# Fitting a minibinder to a CopG domain protein

A lone tryptophan stands out among the charged helices and proline-rich loop that make up this binding site. The target is a CopG domain DNA-binding protein from Herpetosiphonaceae, and its partner is a 73-residue minibinder.

Target sequence: MSDGFFTLPCRVVLPAEQRDRLERLCRARSMEVSDLVSELVVQYLDEVPDSALAEPIPEPYAPSLSEQLRQNERELRRLLMRQNQLGASAPGWLDNYVADVEREIAVLRRKLEG

Starting binder: SETTRAELAPGVELVLRPRPDKPLRSWARVRAGGRWVPFIVPRAITLEMMQRAYDRAGPDDIADAALDVMLAQ

Predicted starting complex, target first:
């Protein structure tokens, strides 16, 4: 886990007038330019909402009907194996989940057969 | 619906998304080695359960491990 600060190499490109103003400001306040830039970046990021930081979910995950069927069949196999292993001890949610997966498989097979 | 994101380990990211059309199921994806691998999990699965599943089995077998973790509850 990171425990402190990191260096990000970058180039800050400014119009000449603004670069001059930045350098004069830093000298007047006895700051390095890098310190001022870091402070400004932190201030900006503190106001960015967490929703803006979220990576987009890869778009689209839209598997074909055949791939959906295969995914559900693999899931059903995993579930049935556990149902068999647990027998009468199987929790009710597992039975409900198996039934839901079986219904989806039936729908998908019908769609693929036309 | 509320998408959940978490880092299971350095460079390993999980995304959980409830399926709006399937009340008992969520979409899941795990990214490791720069690649997303999708699978389906029960809606009731928690981040803690997914973390335990990852710790037991790594990214390749996480779907089976997640089911086992949930059944051990």
């Amino acid at each position: 886990m990171s425990d402190g600060f990191f260096t990000l190499p970058c180039r800050v490109v400014l119009p000449a007038e603004q670069r001059d103003r930045l350098e004069r400001l830093c000298r007047a306040r006895s700051m390095e330019v890098s310190d001022l830039v870091s402070e400004l970046v932190v201030q900006y990021l503190d106001e960015v909402p967490d929703s803006a930081l979220a990576e987009p979910i890869p778009e689209p995950y839209a598997p074909s009907l055949s791939e959906q069927l295969r995914q559900n069949e693999r899931e059903l196999r995993r579930l049935l194996m556990r149902q068999n292993q647990l027998g009468a001890s199987a929790p009710g949610w597992l039975d409900n989940y198996v039934a839901d997966v079986e219904r989806e498989i039936a729908v998908l097979r019908r769609k693929l057969e036309g | 619906s509320e998408t959940t994101r978490a880092e299971l380990a350095p460079g390993v990211e999980l995304v959980l998304r409830p399926r709006p059309d399937k009340p008992l199921r969520s979409w899941a994806r795990v990214r490791a080695g720069g690649r997303w691998v999708p699978f389906i999990v029960p809606r009731a699965i928690t981040l803690e359960m997914m973390q335990r599943a990852y710790d037991r089995a790594g990214p390749d077998d996480i779907a089976d491990a997640a089911l086992d973790v949930m059944l051990a509850q």

All structures and binding changes here are computed predictions, with nothing measured in the lab. Each mutant is made from the working design, the best binder so far, which changes only when a mutant improves on it.

## 1. Leucine 67 to arginine

Binder Leu67, in the second helix, rests against target Arg78, Leu79 and Arg82. Arginine here is expected to weaken binding. The mutant has no reliable placement, but a positive charge between two target arginines is a likely problem.

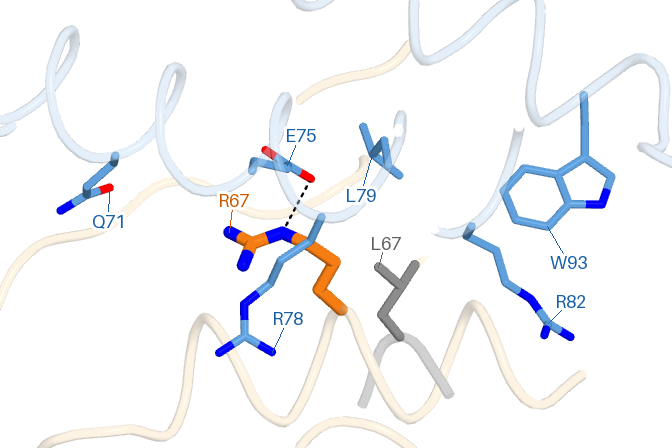
Leucine 67 (gray) to arginine (orange), with target residues including Arg78, Leu79 and Arg82 in blue. The close-ups each come from a single predicted structure, whose polar contacts are dashed; a bond that most other predictions lack is treated as absent in the text.

## 2. Arginine 5 to histidine

Binder Arg5, on the first strand, grazes target Glu55, Pro56 and Ile57. Relative to the working design, histidine hardly alters the predicted association. It still brushes Ile57, and two contacts lost elsewhere with target Glu75 seem to cost little.

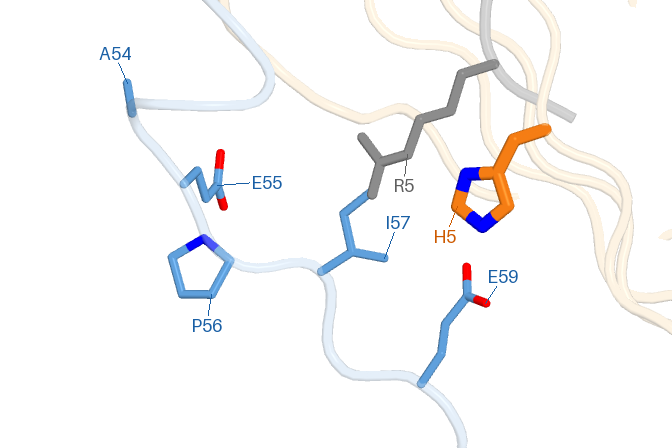
Arginine 5 to histidine, near target Glu55, Pro56 and Ile57.

## 3. Leucine 71 to serine

Binder Leu71, in the second helix, nestles among target Arg82, Leu86, Pro91 and Trp93. With serine, predicted affinity goes down. No dependable pose emerges, though a small polar side chain probably cannot cover this largely greasy patch.

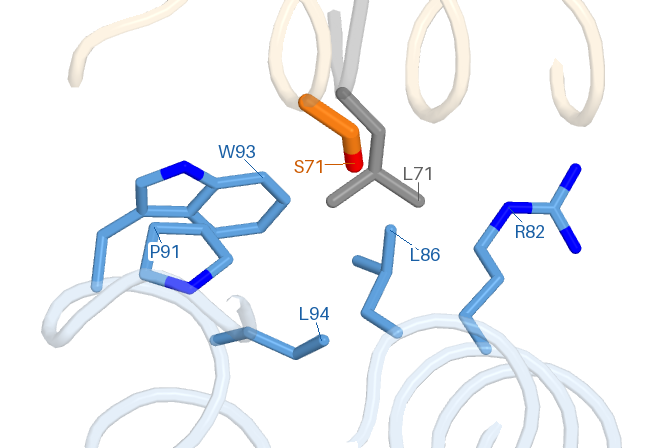
Leucine 71 to serine, with target Arg82, Leu86, Pro91 and Trp93.

## 4. Leucine 24 to isoleucine, leucine 67 to phenylalanine

Binder Leu24, in a loop, meets target Asn96 and Tyr97, while Leu67 meets target Arg78, Leu79 and Arg82. The pair of mutations is expected to weaken binding. Both preserve hydrophobicity, suggesting that shape matters, but the pose is uncertain and neither can be blamed alone.

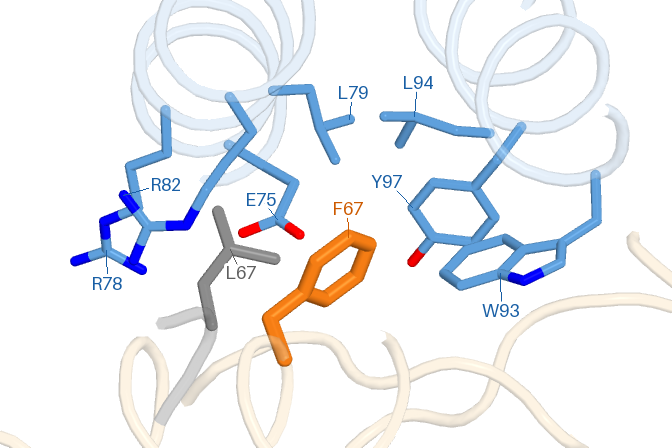
Leucine 67 to phenylalanine, with target Arg78, Leu79, Arg82 and Trp93.

## 5. Arginine 19 to methionine, lysine 22 to alanine

Both binder loop residues contact target Glu104, Arg19 through a salt bridge. Relative to the working design, the pair greatly strengthens the predicted association, and both mutations are carried forward.

Met19 has no lasting contact, and Ala22 only skims target Asp100. Elsewhere, binder Trp27 gains target Gln71 and binder Ala63 gains target Arg78, while binder Arg25 loses its bridge to target Glu75. Removing two long, charged side chains may let the binder settle differently, though their contributions cannot be separated.

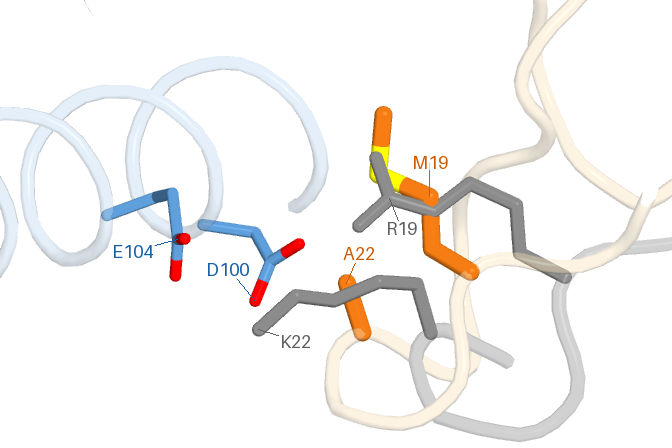
Arginine 19 to methionine and lysine 22 to alanine, with target Asp100 and Glu104.

## 6. Proline 42 to alanine

Binder Pro42, on the fourth strand, leans on target Tyr97. Predicted affinity rises with alanine, which joins the working design. Ala42 keeps the contact and adds a backbone hydrogen bond to Tyr97, plausibly because alanine has the amide hydrogen that proline lacks.

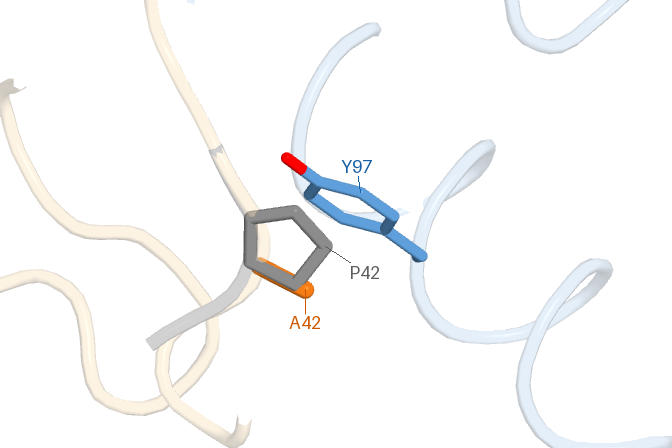
Proline 42 to alanine, beside target Tyr97.

## 7. Tryptophan 27 to tyrosine

Binder Trp27, on the third strand, spans target Tyr61, Pro63, Gln68 and Gln71. Tyrosine is expected to weaken binding. It retains only faint contact with the glutamines, so the smaller ring apparently falls short of the target's loop.

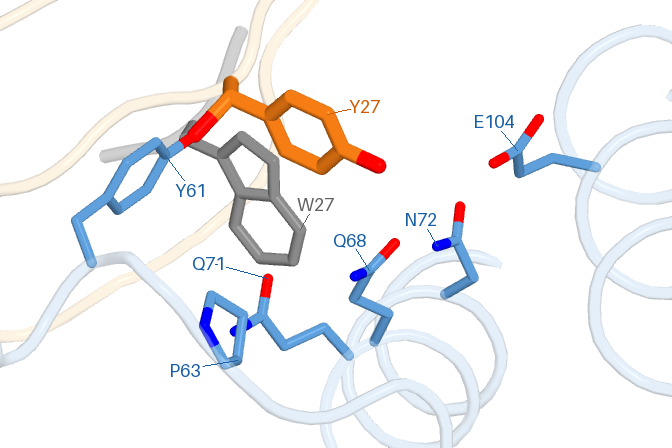
Tryptophan 27 to tyrosine, with target Tyr61, Pro63, Gln68 and Gln71.

## 8. Arginine 25 to lysine

Binder Arg25, on the third strand, forms salt bridges with target Asp100 and Glu104, hydrogen-bonds to Asn72 and touches Tyr97. Relative to the working design, lysine leaves the modelled association about the same. It bridges to Asp100, bonds to that residue's backbone and lies against Tyr97, Val101 and Glu104. Either long, positive side chain seems to suit this acidic spot.

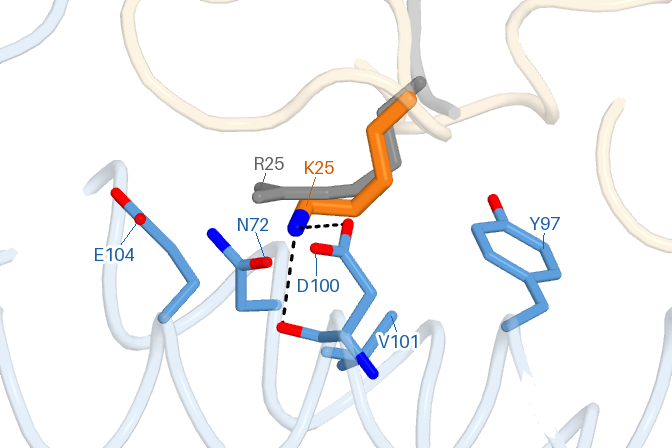
Arginine 25 to lysine, with target Tyr97, Asp100 and Glu104.

## 9. Tryptophan 27 to arginine

Binder Trp27 links target Tyr61 and Pro63 with the helical Gln68 and Gln71. With arginine, predicted affinity falls sharply. Arg27 misses Tyr61 and merely grazes the other three, suggesting that a flexible chain fails here to replace the broad ring's packing.

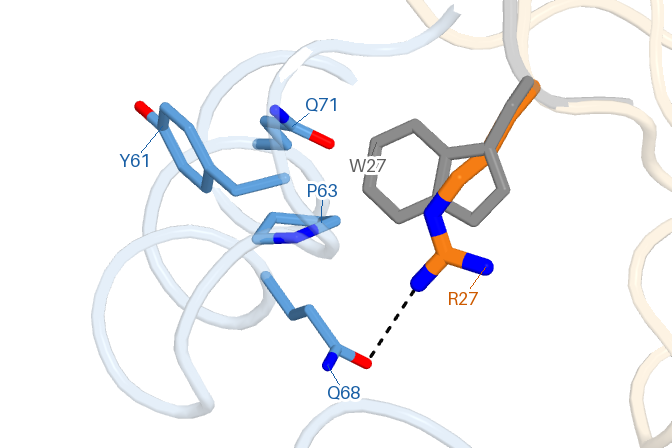
Tryptophan 27 to arginine, with target Tyr61, Pro63, Gln68 and Gln71.

## 10. Arginine 17 to glutamate, tryptophan 27 to arginine

Binder Arg17, on the second strand, forms a salt bridge with target Glu59, while Trp27 covers the target's loop and nearby glutamines. Together, the mutations are expected to leave binding about as is.

Glu17 makes no stable contact, but Arg27 now lies against target Tyr61 and Pro63. Glutamate thus offsets the penalty of Arg27 alone, perhaps by removing repulsion between two binder arginines. Neither mutation is kept.

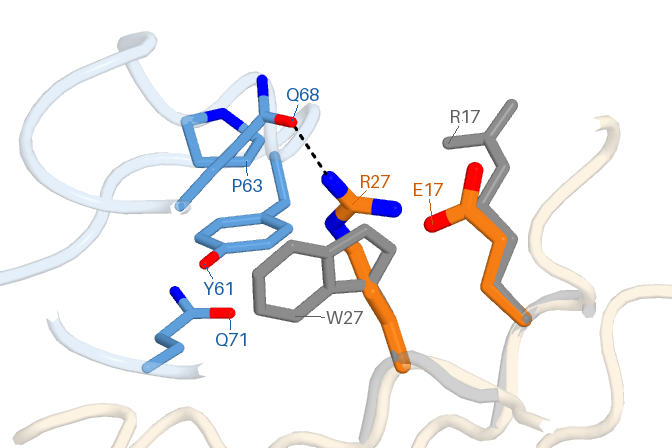
Arginine 17 to glutamate and tryptophan 27 to arginine, with the old binder overlaid on the new pose near target Tyr61 and Pro63.

## 11. Valine 41 to leucine

Binder Val41, on the fourth strand, hydrogen-bonds through its backbone to target Tyr97. Relative to the working design, leucine weakens the predicted association. That bond disappears, as do binder Leu24's contact with Tyr97 and binder Arg25's bridge to target Asp100. Beta-branched valine may hold the strand in a better position.

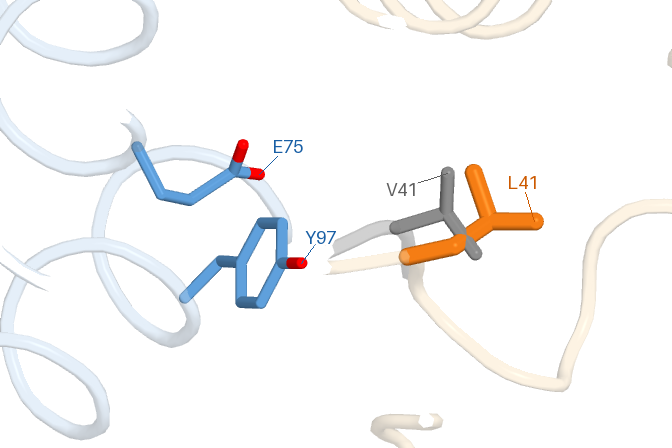
Valine 41 to leucine, with target Glu75 and Tyr97.

## 12. Leucine 24 to lysine

Binder Leu24 now sits against target Tyr97 and Asp100. With lysine, predicted affinity stays roughly flat. Lys24 only brushes Asp100, binder Arg25 loses its salt bridges and binder Val41 loses its hydrogen bond. The contacts do not explain this tolerance.

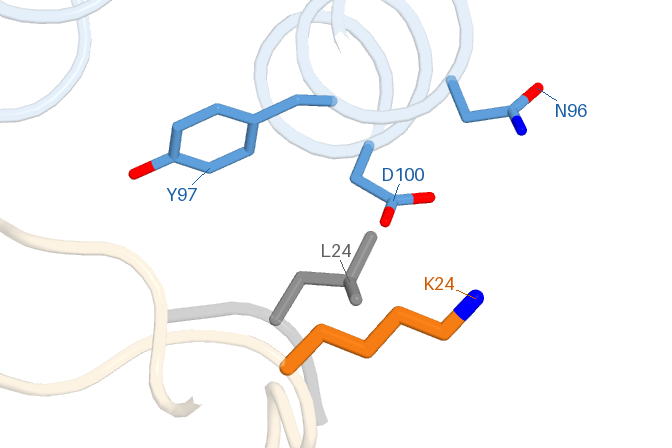
Leucine 24 to lysine, with target Asn96, Tyr97 and Asp100.

## 13. Alanine 42 to serine

Binder Ala42 both touches target Tyr97 and hydrogen-bonds to it. Serine is expected to leave binding much as it is. The packing goes but the backbone bond survives, suggesting that the bond is the more useful feature.

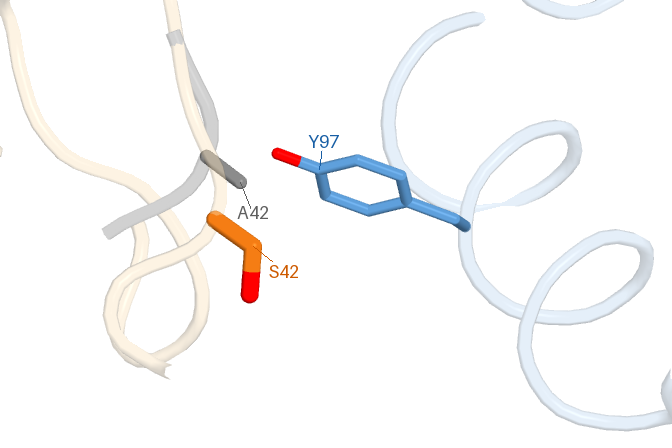
Alanine 42 to serine, beside target Tyr97.

## 14. Glutamate 7 to lysine

Binder Glu7, on the first strand, just reaches target Ser51. Relative to the working design, reversing its charge scarcely changes the computed association. Lys7 skims target Asp50, probably too lightly for the opposite charges to help.

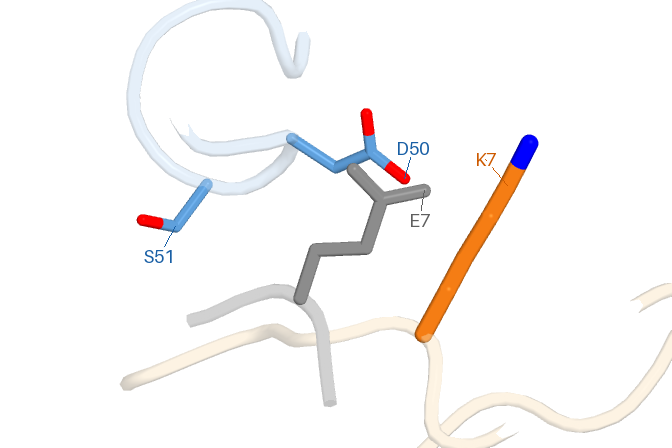
Glutamate 7 to lysine, near target Asp50 and Ser51.

## 15. Alanine 44 to serine

Binder Ala44 lies in a loop without a consistent target partner. Predicted affinity holds about level with serine. The new hydroxyl finds no partner either, as expected for a position outside the interface.

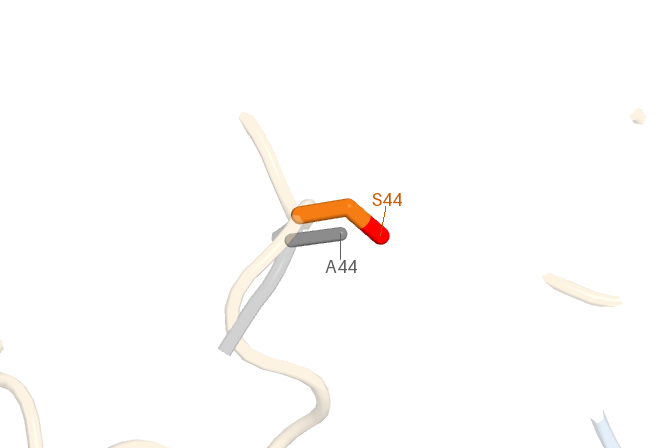
Alanine 44 to serine, with no target residue close enough to draw.

## 16. Arginine 29 to phenylalanine

Binder Arg29, on the third strand, rests on target Tyr61. Phenylalanine is expected to improve binding, and it enters the working design.

Phe29 lies against target Pro60 and Pro63, and the affinity of aromatic faces for proline rings may explain the predicted gain. Binder Glu13 and Val15 also pick up target Ile57 and Pro60, respectively, and binder Trp36 hydrogen-bonds to the backbone of target Pro58. These gains apparently outweigh binder Arg25's lost bond to target Asn72.

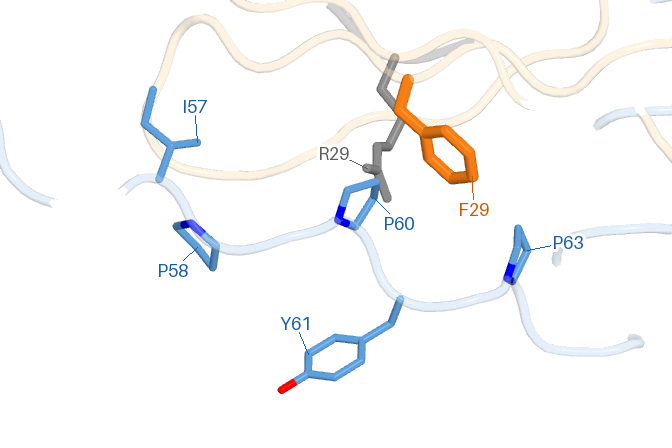
Arginine 29 to phenylalanine, with target Pro60, Tyr61 and Pro63.

## 17. Aspartate 68 to glutamine

Binder Asp68, in the second helix, forms a salt bridge with target Arg82. Relative to the working design, glutamine weakens the modelled association. Gln68 still touches Arg82 but has no charge, and binder Asp64 moves its bridge from Arg82 to target Arg78. Arg82 seems to prefer its pair of acidic partners.

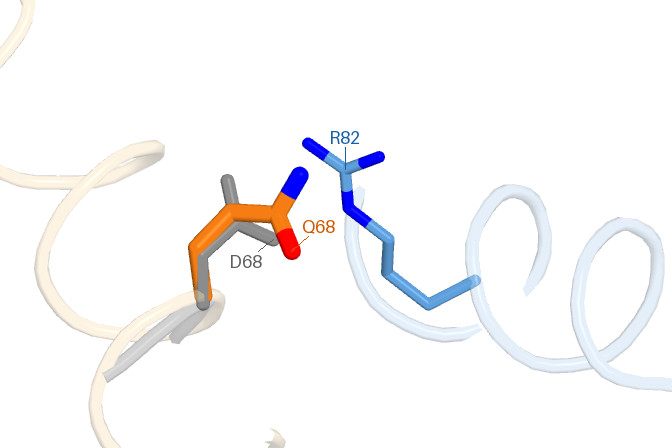
Aspartate 68 to glutamine, beside target Arg82.

## 18. Arginine 25 to asparagine, phenylalanine 29 to isoleucine

Binder Arg25 bridges to target Asp100 and Glu104, while Phe29 covers target Pro60 and Pro63. With both replaced, predicted affinity drops steeply. Asn25 makes only glancing contacts, Ile29 shifts to target Tyr61, and binder Trp36 loses its bond to target Pro58. Lost charge pairing and a looser hold on the loop could each contribute.

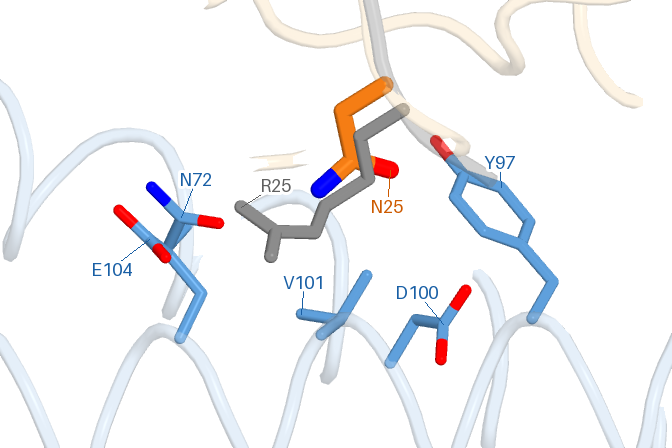
Arginine 25 to asparagine, with target Asn72, Tyr97, Asp100 and Glu104.

## 19. Arginine 17 to glutamate, alanine 42 to proline

Binder Arg17 now only grazes target Glu59 through Ala62, and Ala42 hydrogen-bonds to target Tyr97. The pair is expected to leave binding about as is, and is not kept.

Glu17 has no regular partner, and Pro42 touches Tyr97 without the bond. Glutamate may offset that loss, or the bond may matter less in this design.

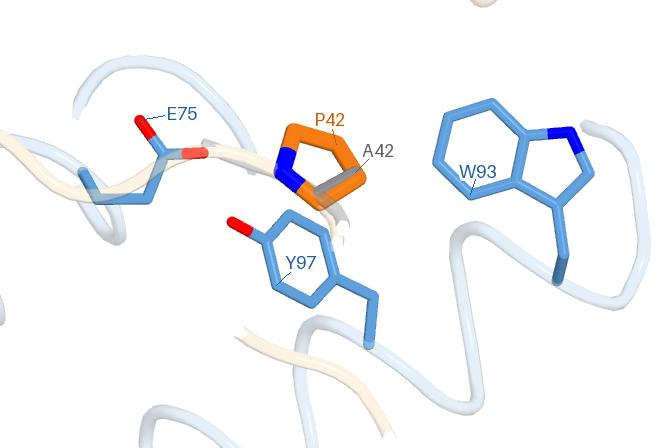
Alanine 42 to proline, with target Glu75, Trp93 and Tyr97.

## What this target wants

The best design combines arginine 19 to methionine, lysine 22 to alanine, proline 42 to alanine and arginine 29 to phenylalanine. It is predicted to bind far better than the start, with a confidently modelled interface.

Final binder: SETTRAELAPGVELVLRPMPDAPLRSWAFVRAGGRWVPFIVARAITLEMMQRAYDRAGPDDIADAALDVMLAQ

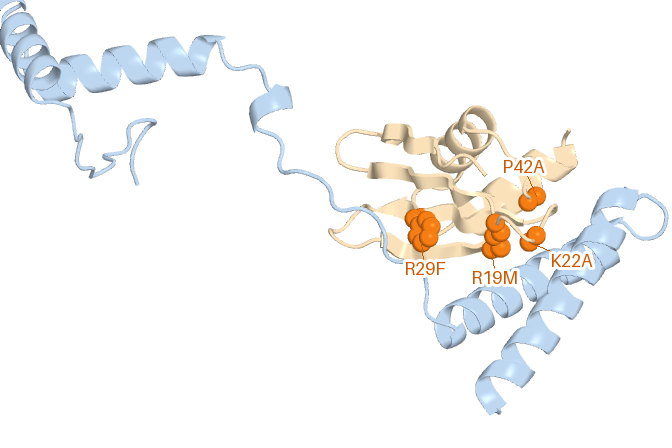
The final complex, with the target pale blue, the binder pale orange and the changed side chains as orange spheres.

On the binder's second helix, the predictions favor leucines at 67 and 71 against the target patch around Leu79, Leu86 and Trp93, with Asp64 and Asp68 pairing with target Arg82. Along the target's proline-rich loop, they favor the broad aromatic faces of binder Trp27 and Phe29.

Target Asp100 and Glu104 suit arginine or lysine at binder position 25, while nearby positions 19 and 22 fare better as methionine and alanine, tested only together. Target Tyr97 takes backbone hydrogen bonds from binder Val41 and a small residue at 42, although the benefit at 42 may depend on context.

The predictions argue against positive charge at binder position 67, a small polar residue at 71, a neutral one at 68 and leucine at 41. They also disfavor giving up the charge at 25 and the ring at 29 together, and replacing Trp27 with tyrosine or, unless Glu17 accompanies it, arginine.